# Reading a nanobody interface with the ribonuclease P protein

The target was the protein component of ribonuclease P from Corynebacterium diphtheriae: MLPSQHKLSNSEQFRATIRKGKRAGRSTVVLHFYAEATAGNLATAGGPRFGLVVSKAVGNAVTRHRVSRQLRHVVIAMKDQFPASSHVVVRALPPAATASSEELRADVQAALDKLNRKR

The starting binder was a 125-residue nanobody (VHH): QVQLVESGGGSVQAGGSLRLSCAASGKTSSIHALGWFRQAPGKEREGVAALVRFNGKTYYADSVKGRFTVSLDNAKNTVYLQMNSLKPEDTALYYCAAYDLGYTGYDPDDDGAYWGQGTQVTVSA

Modelled complex:
């Protein structure tokens, strides 16, 4: 489970991040990144907030649970690379079903690097 | 707005081969990945194979590795699934799916893909 200070709280935060955010796709994931206006930074002093989208396109329930757990570990390990005010959604693609944790991390890292170049 | 049309399904005896095609039309330039899924009666839909456009990497379910090959013809916007050494267990409705980087929906049950209508594959013993 993501720590509550690093978790998107509701559906609207997910949708806003996906609709308003920048996005980059790699083999196993699509990364959505949205930085809120600076006026909200005090409320989010606990660091970036993450949401995961792991749908039935990734596989059965056992597979989806495993991929969700892997991605939770990846984003928490990388949290210091995201602004404290940012909202981040990681969408797993079907290849994530057979990816190692290291492959998932490499793809999330590469997607973030691509988004940083688009700034 | 992508439309996917599968074809190539049919009946074949165990040990035989079939080749499925999935033609994509519409706004196809932002399609990031394509995949094949299948659903047998009374079972959940399961992933079979996937291909990522930008690097050509392919991914397979363990149950089909070594027997199935996914490929893409970019000029025709068509993904193929070559199915060899077919078994009765491969009998299912086979669907094509395309993941679009422009997809902005969020619903826990929404898989973020465009889906075809499916093509039936029946493998008899």
């Amino acid at each position: 489970m993501l720590p509550s200070q690093h978790k998107l709280s509701n559906s609207e935060q997910f949708r806003a991040t996906i609709r308003k955010g920048k996005r980059a796709g790699r083999s196993t994931v699509v990364l959505h990144f949205y930085a809120e206006a600076t006026a909200g930074n005090l409320a989010t002093a606990g660091g970036p907030r993450f949401g995961l989208v792991v749908s039935k396109a990734v596989g059965n329930a056992v597979t989806r649970h495993r991929v969700s757990r892997q991605l939770r570990h990846v984003v928490i390990a990388m949290k210091d690379q995201f602004p404290a005010s940012s909202h981040v959604v990681v969408r797993a693609l079907p290849p994530a079903a057979t990816a190692s944790s290291e492959e998932l991390r490499a793809d999330v890292q590469a997607a973030l690097d691509k988004l940083n170049r688009k700034r | 707005q992508v439309q996917l049309v599968e074809s190539g399904g049919g009946s074949v005896q165990a040990g035989g081969s079939l080749r499925l095609s999935c033609a994509a039309s519409g706004k196809t330039s932002s399609i990031h990945a394509l995949g094949w899924f299948r659903q047998a009666p009374g079972k959940e839909r399961e992933g079979v194979a996937a291909l990522v456009r930008f690097n050509g990497k392919t991914y397979y379910a363990d149950s089909v590795k070594g027997r199935f090959t996914v490929s893409l013809d970019n000029a025709k916007n068509t993904v193929y699934l070559q199915m060899n050494s077919l078994k009765p267990e491969d009998t299912a409705l086979y669907y094509c799916a395309a993941y679009d980087l422009g997809y902005t929906g969020y619903d826990p049950d929404d898989d973020g893909a465009y889906w075809g209508q499916g093509t039936q594959v029946t493998v008899s013993a």

Residues are numbered sequentially along each chain, without an antibody numbering scheme. All structures and outcomes here were computed, with a model judging each mutation's effect on binding and nothing measured in the lab.

The site was rich in arginine. It spanned a target helix carrying Phe14, Arg15, Ile18 and Arg19, strands bearing Arg23, Val30 and Arg91, a loop at Arg26 and Ser27, and a mostly nonpolar patch formed by Ala57, Leu93, Pro94 and Pro95.

The nanobody's CDR1 and CDR2 met the target loop, while CDR3 reached across the strands to the helix, and framework Phe37 rested on the nonpolar patch. Each candidate was made from, and compared with, the best design so far, called the parent sequence.

## 1. N55T, Y99N, G105S and D110G

This candidate ranked far worse than the starting design. In the parent sequence, CDR2's Asn55 hydrogen-bonded to target Ser27. In CDR3, Tyr99 lay against target Leu93, the Gly105 backbone bonded to Arg91, and Asp110 grazed Ser55. The mutant could not be placed reliably. Losing an aromatic ring may have hurt, but the four mutations cannot be separated.

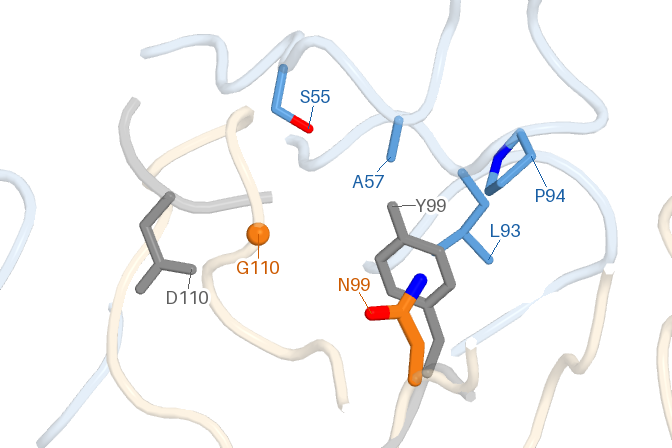
Y99N and D110G laid onto the parent's pose near target Ser55, Ala57, Leu93 and Pro94, with old side chains gray, new ones orange and target residues blue. These views use one predicted model apiece and draw its polar contacts as dashes; the description keeps to bonds found in a majority of the models.

## 2. G105D

G105D ranked about level with the parent sequence and was not kept. Aspartate preserved the backbone hydrogen bond to target Arg91 but formed no salt bridge. Binder Ala33 gained contact with target Pro95, while binder Gly102 and Tyr103 let go of target Arg23 and Arg91, respectively. Gains and losses may have canceled.

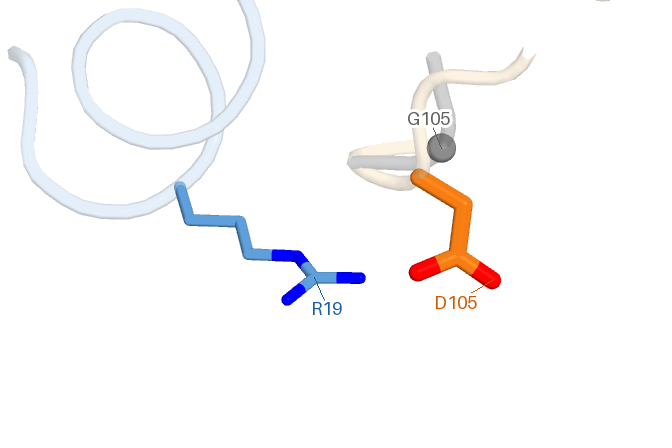
G105D with target Arg19.

## 3. Y59P and Y103L

Together, Y59P and Y103L were computed to be strongly unfavorable, leaving no dependable pose. CDR2's Tyr59 had rested on target Ser27 and Pro95, and CDR3's Tyr103 on target Arg91. Both rings disappeared, and proline also restricts the backbone, so either mutation could have been responsible.

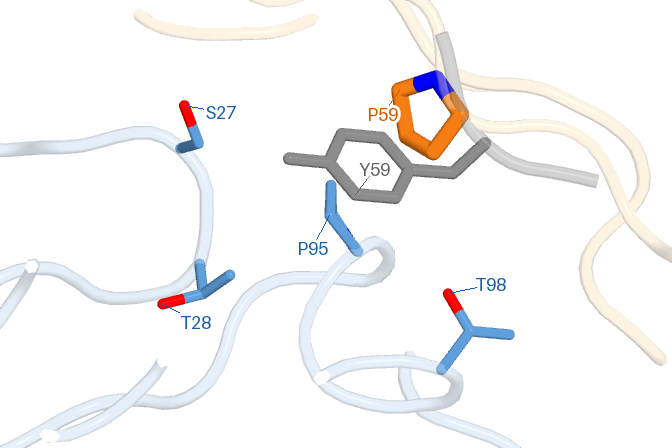
Y59P with target Ser27, Thr28, Pro95 and Thr98.

## 4. L101P and G102P

The double proline candidate ranked far worse. Both original CDR3 residues had made backbone hydrogen bonds to target Arg23, and Leu101 also touched target Val30. Proline has no amide hydrogen to donate and allows few backbone shapes, which may explain why no convincing complex emerged.

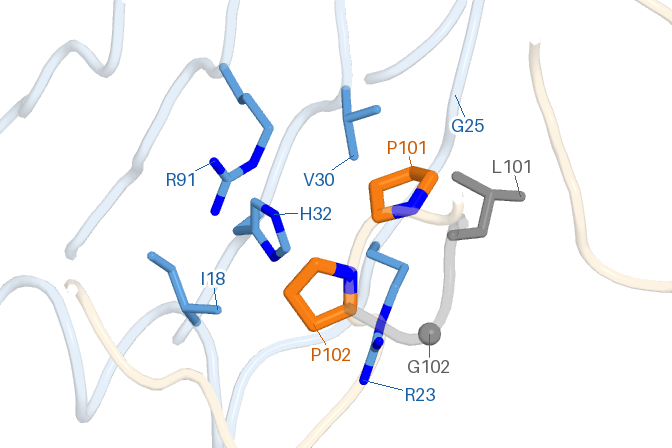
L101P and G102P laid onto the parent's pose near target Ile18, Arg23, Val30 and Arg91.

## 5. Y99F and P108E

This pair ranked better and became the new parent sequence. Binder Tyr99 had packed against target Leu93 alone, whereas phenylalanine also reached Ala57 and Pro94, plausibly because a ring without a hydroxyl suits that nonpolar patch. Binder Pro108 had no lasting contact, but Glu108 leaned on target Phe14.

The binder's Asp110 also gained a backbone hydrogen bond to target Arg91. In exchange, its Phe37, Ala50 and Gly102 lost their contacts with target Pro94, Pro95 and Arg23, respectively. Neither mutation was tested alone, so the credit belongs to the pair.

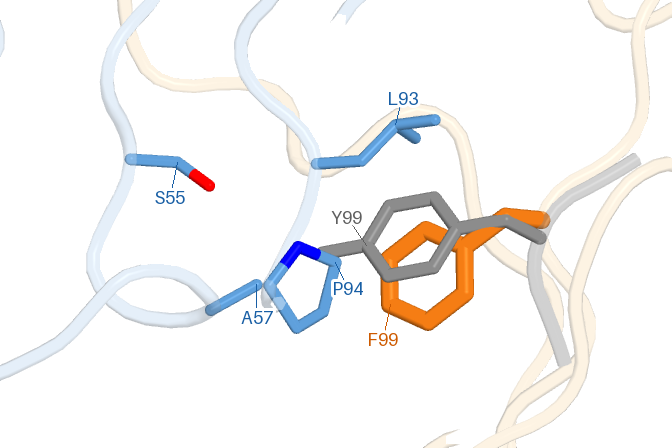
Y99F with target Ser55, Ala57, Leu93 and Pro94.

## 6. T104D

With T104D, the ranking was essentially unchanged, and the parent sequence stayed. CDR3's Thr104 had only brushed target Ile18, Arg19 and Arg23. Aspartate settled against Arg19 without forming a salt bridge, while binder Glu108 left target Phe14. Placing an acid beside an arginine was not enough here.

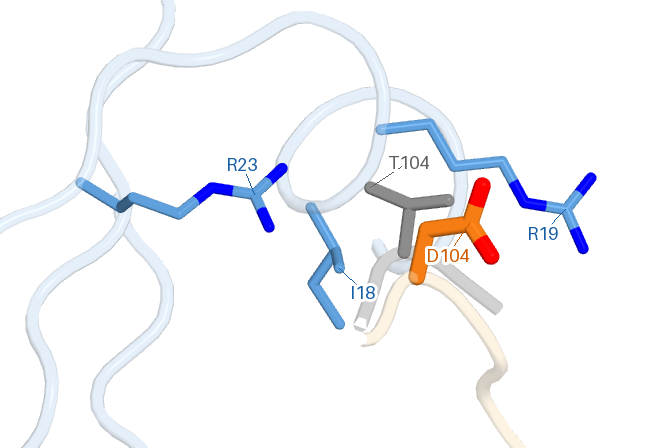
T104D with target Ile18, Arg19 and Arg23.

## 7. H32F, F99S, D107Y and E108W

These four mutations were computed to be highly unfavorable, and the pose became uncertain. CDR1's His32 had packed on target Gly25 and Arg26 and hydrogen-bonded to the Arg26 backbone, a bond the phenylalanine side chain cannot make. Serine removed the ring at binder position 99. Bulky aromatics replaced binder Asp107, which had no steady partner, and Glu108, which had touched target Phe14. No single cause stands out.

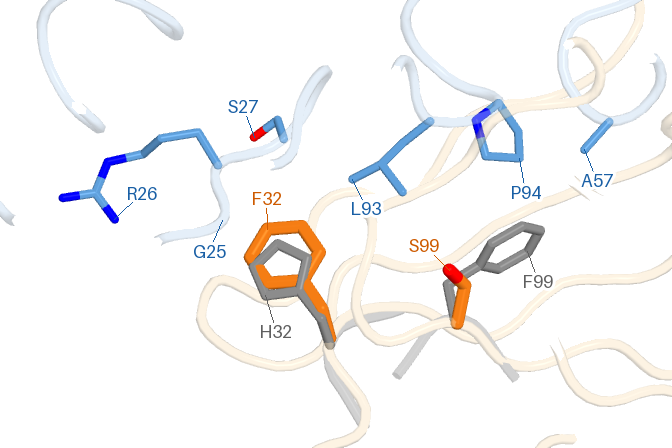
H32F and F99S laid onto the parent's pose near target Gly25, Arg26, Ala57, Leu93 and Pro94.

## 8. F99L and D111G

Combining F99L with D111G ranked far worse, with no trustworthy placement of the nanobody. Leucine remained hydrophobic but lacked the flat face that Phe99 had offered target Ala57, Leu93 and Pro94. Glycine removed the CDR3 side chain that had hydrogen-bonded to target Ser55 and touched Ala57. Both mutations may have eroded the same corner of the interface.

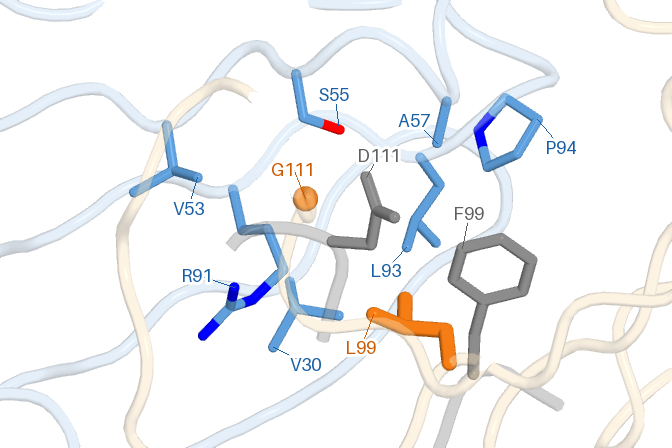
F99L and D111G with target Ser55, Ala57, Arg91, Leu93 and Pro94.

## 9. Y106L

On its own, Y106L ranked worse. In this parent sequence, CDR3's Tyr106 only skimmed target Phe14, Arg15 and Ile18, and leucine packed against Arg15. Binder Glu108 and Asp110 lost their contacts with target Phe14 and Arg91, while binder Phe37, Tyr59 and Asp100 gained others. The contacts do not clearly explain the decline, though a broad ring may cover this helix better than leucine.

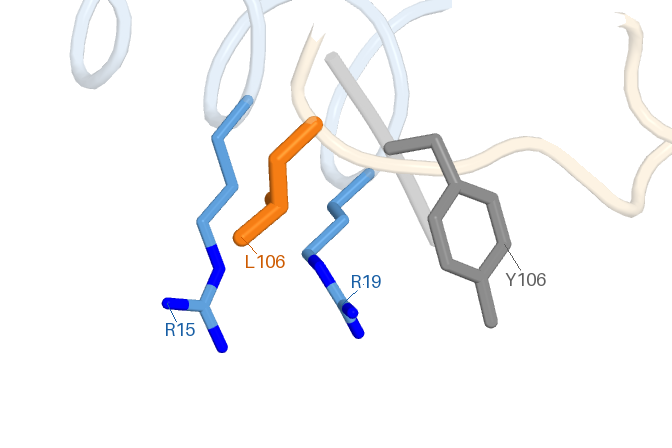
Y106L with target Arg15 and Arg19.

## 10. F99Y, Y106Q, D107M and D111N

The computed effect of this set was strongly unfavorable, and no reliable pose remained. Binder position 99 regained its hydroxyl beside target Leu93, position 106 lost its ring beside the target helix, and methionine replaced the unengaged Asp107. Binder Asp111, the partner of target Ser55, became neutral. Removing two acids may have been costly against such a basic surface, but that was not isolated.

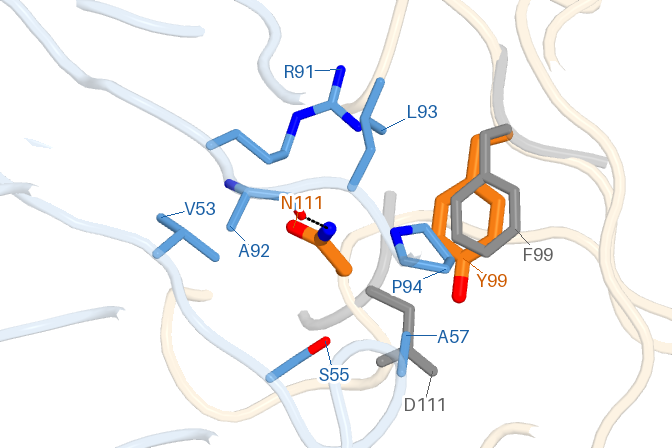
D111N and F99Y with target Ser55, Ala57, Arg91, Leu93 and Pro94.

## 11. F99Y and G102Y

This candidate ranked worse than the parent sequence. Binder Tyr99 kept target Leu93 but traded Ala57 and Pro94 for packing and a hydrogen bond with Arg91. Binder Tyr102 pressed on target Arg23, which glycine had scarcely reached.

The pose shifted. Binder Leu101 lost its backbone bond to target Arg23, His32 its packing on Arg26, and Glu108 its contact with Phe14, although binder Phe37, Glu44 and Ala50 found new partners. The bulk at position 102 may have displaced the loop, but it was not tested alone.

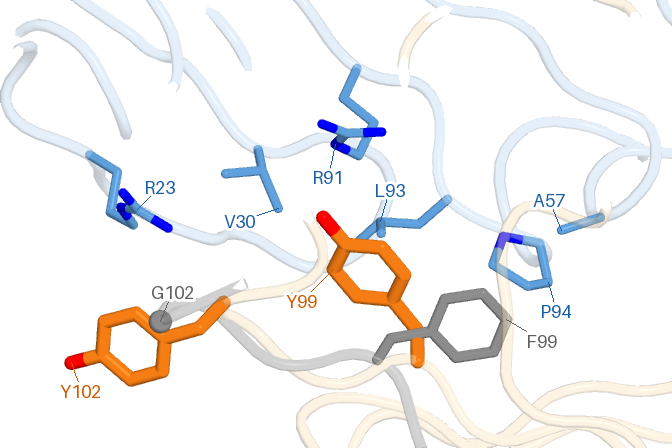
F99Y and G102Y with target Arg23, Ala57, Arg91, Leu93 and Pro94.

## 12. Y59F, L101Y, Y103D and D107N

A far worse ranking followed these mutations, and the model found no convincing pose. Binder Tyr59, on target Pro95, lost its hydroxyl, and Leu101, fitted against target Arg23 and Val30, grew into a tyrosine. Binder Tyr103, lightly touching target Ile18 and Arg23, became an acid, while Asp107 lost its charge. Crowding at position 101 is one possible cause among several.

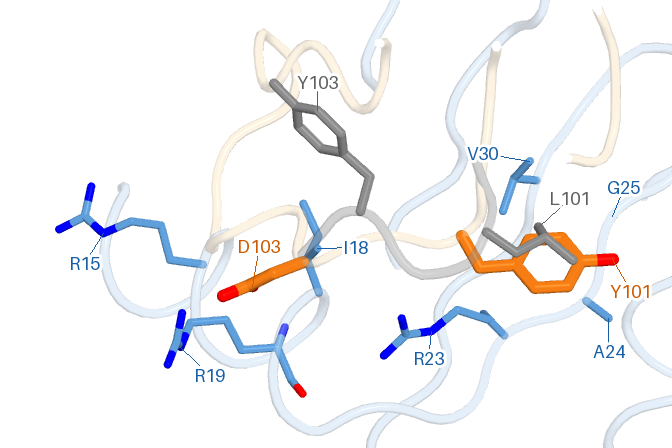
L101Y and Y103D laid onto the parent's pose near target Ile18, Arg19, Arg23 and Val30.

## 13. F54Y, Y59A, E108R and D110F

This combination also ranked far worse, without a dependable pose. In CDR2, Phe54 had packed on target Arg26 and Tyr59 on Pro95. In CDR3, Glu108 had touched target Phe14, and Asp110 had made a backbone bond to Arg91. Losing the Tyr59 ring could have mattered, as could a more positive CDR3 facing the target's arginines.

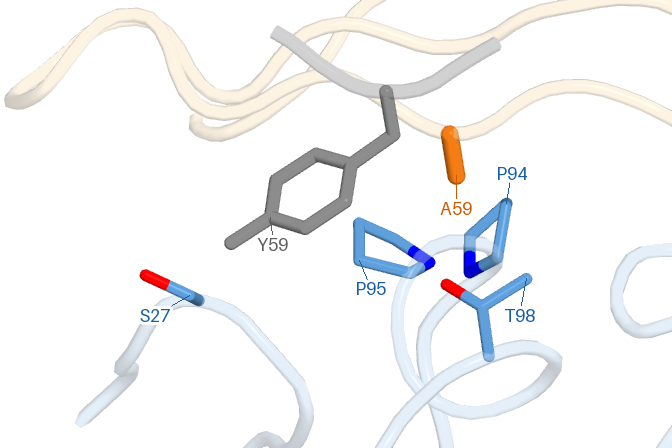
Y59A with target Ser27, Pro94, Pro95 and Thr98.

## 14. G105D

In the background of Y99F and P108E, G105D was computed to be favorable and was carried forward. Like the glycine before it, Asp105 made only marginal contact with target Arg91. The gain appeared next door, where binder Tyr106 now packed on target Ser11, Phe14 and Ile18, while binder Glu108 left Phe14.

Aspartate may have helped seat its neighbor on the helix. That would fit its neutral result in candidate 2, whose parent already had Tyr106 well packed.

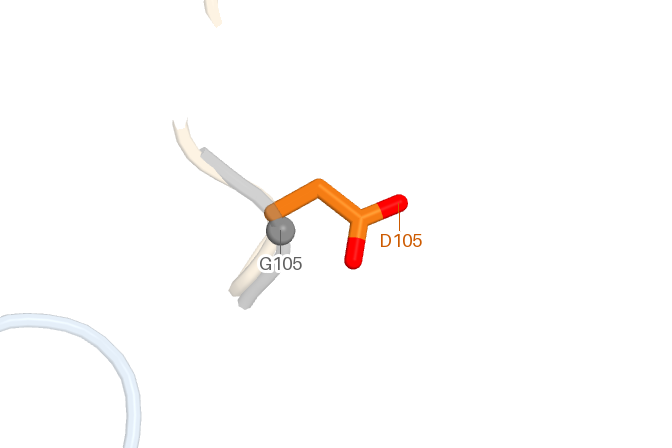
G105D, with no target residue close enough to be drawn.

## 15. F99Y, G102D, T104D and A113M

These four CDR3 mutations ranked better and gave the new parent sequence. Binder Tyr99 packed on target Val30, Arg91 and Leu93 and hydrogen-bonded to Arg91. It left target Ala57 and Pro94, but Met113 reached Pro94, where alanine had made no steady contact. Binder Asp104 kept threonine's packing on target Arg19 and added a backbone hydrogen bond, while Asp102, like glycine, only grazed target Arg23.

Binder Tyr103 gained a backbone bond to target Arg23 and packing on Arg91, and Tyr59 regained target Ser27. Binder Asp110 lost its bond to Arg91. Methionine may have covered the surface that position 99 vacated, and the added acids may have suited the basic site, but only the set can be credited.

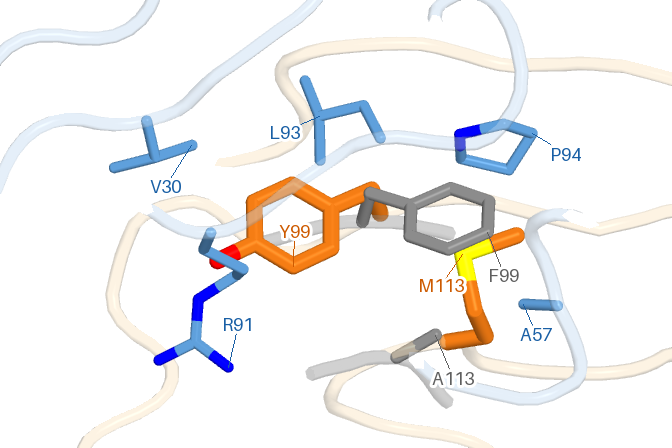
F99Y and A113M with target Val30, Ala57, Arg91, Leu93 and Pro94.

## 16. Y99R, Y103D, D110Y and D111E

This candidate was computed to be strongly unfavorable and could not be positioned with confidence. Binder Tyr99 and Tyr103 had both packed on target Arg91, and Asp111 had formed a salt bridge with it, while Asp110 only brushed target Ser55 and Ala57. Removing both rings, adding a positive charge and lengthening the acid probably disrupted the cluster around Arg91.

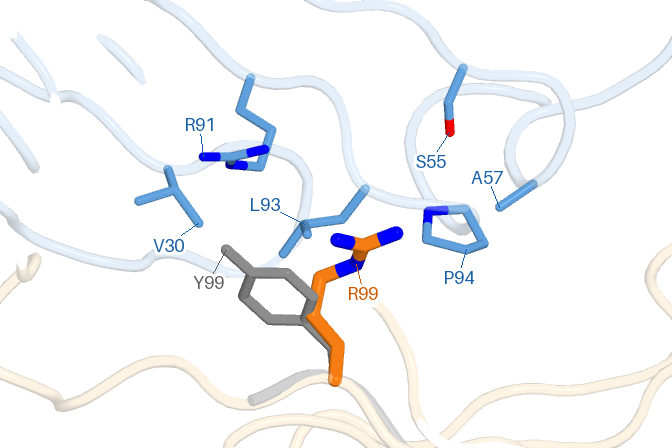
Y99R laid onto the parent's pose near target Val30, Arg91, Leu93 and Pro94.

## What the target wants from a binder

Candidate 15 was the best design overall and ranked far better than the start: QVQLVESGGGSVQAGGSLRLSCAASGKTSSIHALGWFRQAPGKEREGVAALVRFNGKTYYADSVKGRFTVSLDNAKNTVYLQMNSLKPEDTALYYCAAYDLDYDDYDEDDDGMYWGQGTQVTVSA

It carried G102D, T104D, G105D, P108E and A113M, with position 99 back at tyrosine, and its predicted interface was confident.

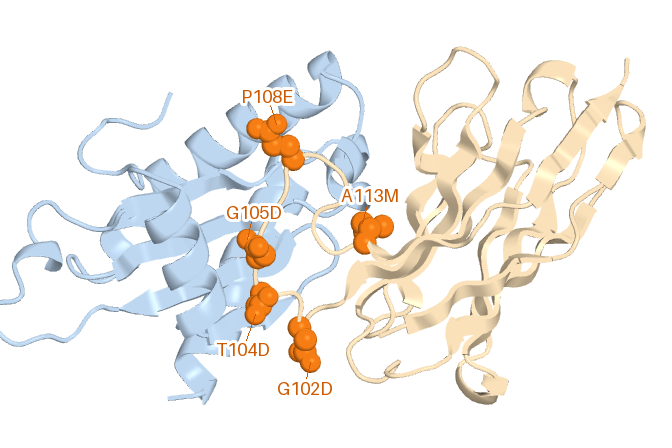
The final complex, with the target pale blue, the binder pale orange and side chains that differ from the start as orange spheres.

The predictions favor aromatic CDR3 residues at the center of the site: Tyr99 and Tyr103 against target Arg91, and Tyr106 on the helix around target Phe14 and Ile18. Phenylalanine also served at position 99. Nonpolar side chains suit the neighboring surface, with binder Leu101 on target Val30, and binder Met113 and Phe37 on target Pro94.

They also favor well-placed acids. In the final model, binder Asp105 formed salt bridges with target Arg15 and Arg19, Asp109 with Lys56, and Asp111 with Arg91. Backbone hydrogen bonds tied binder positions 101 and 103 to target Arg23, and 108 and 109 to target Lys56 and Ala57. Outside CDR3, binder His32 and Phe54 held target Arg26, Asn55 bonded to Ser27, and Tyr59 packed on Pro95 and bonded to Glu103.

The predictions argue against leucine at binder position 106. More tentatively, since these mutations came in groups, they disfavor prolines or large rings at 101 and 102, removing the rings at 59, 99 or 103, replacing Asp111, and making CDR3 more positive.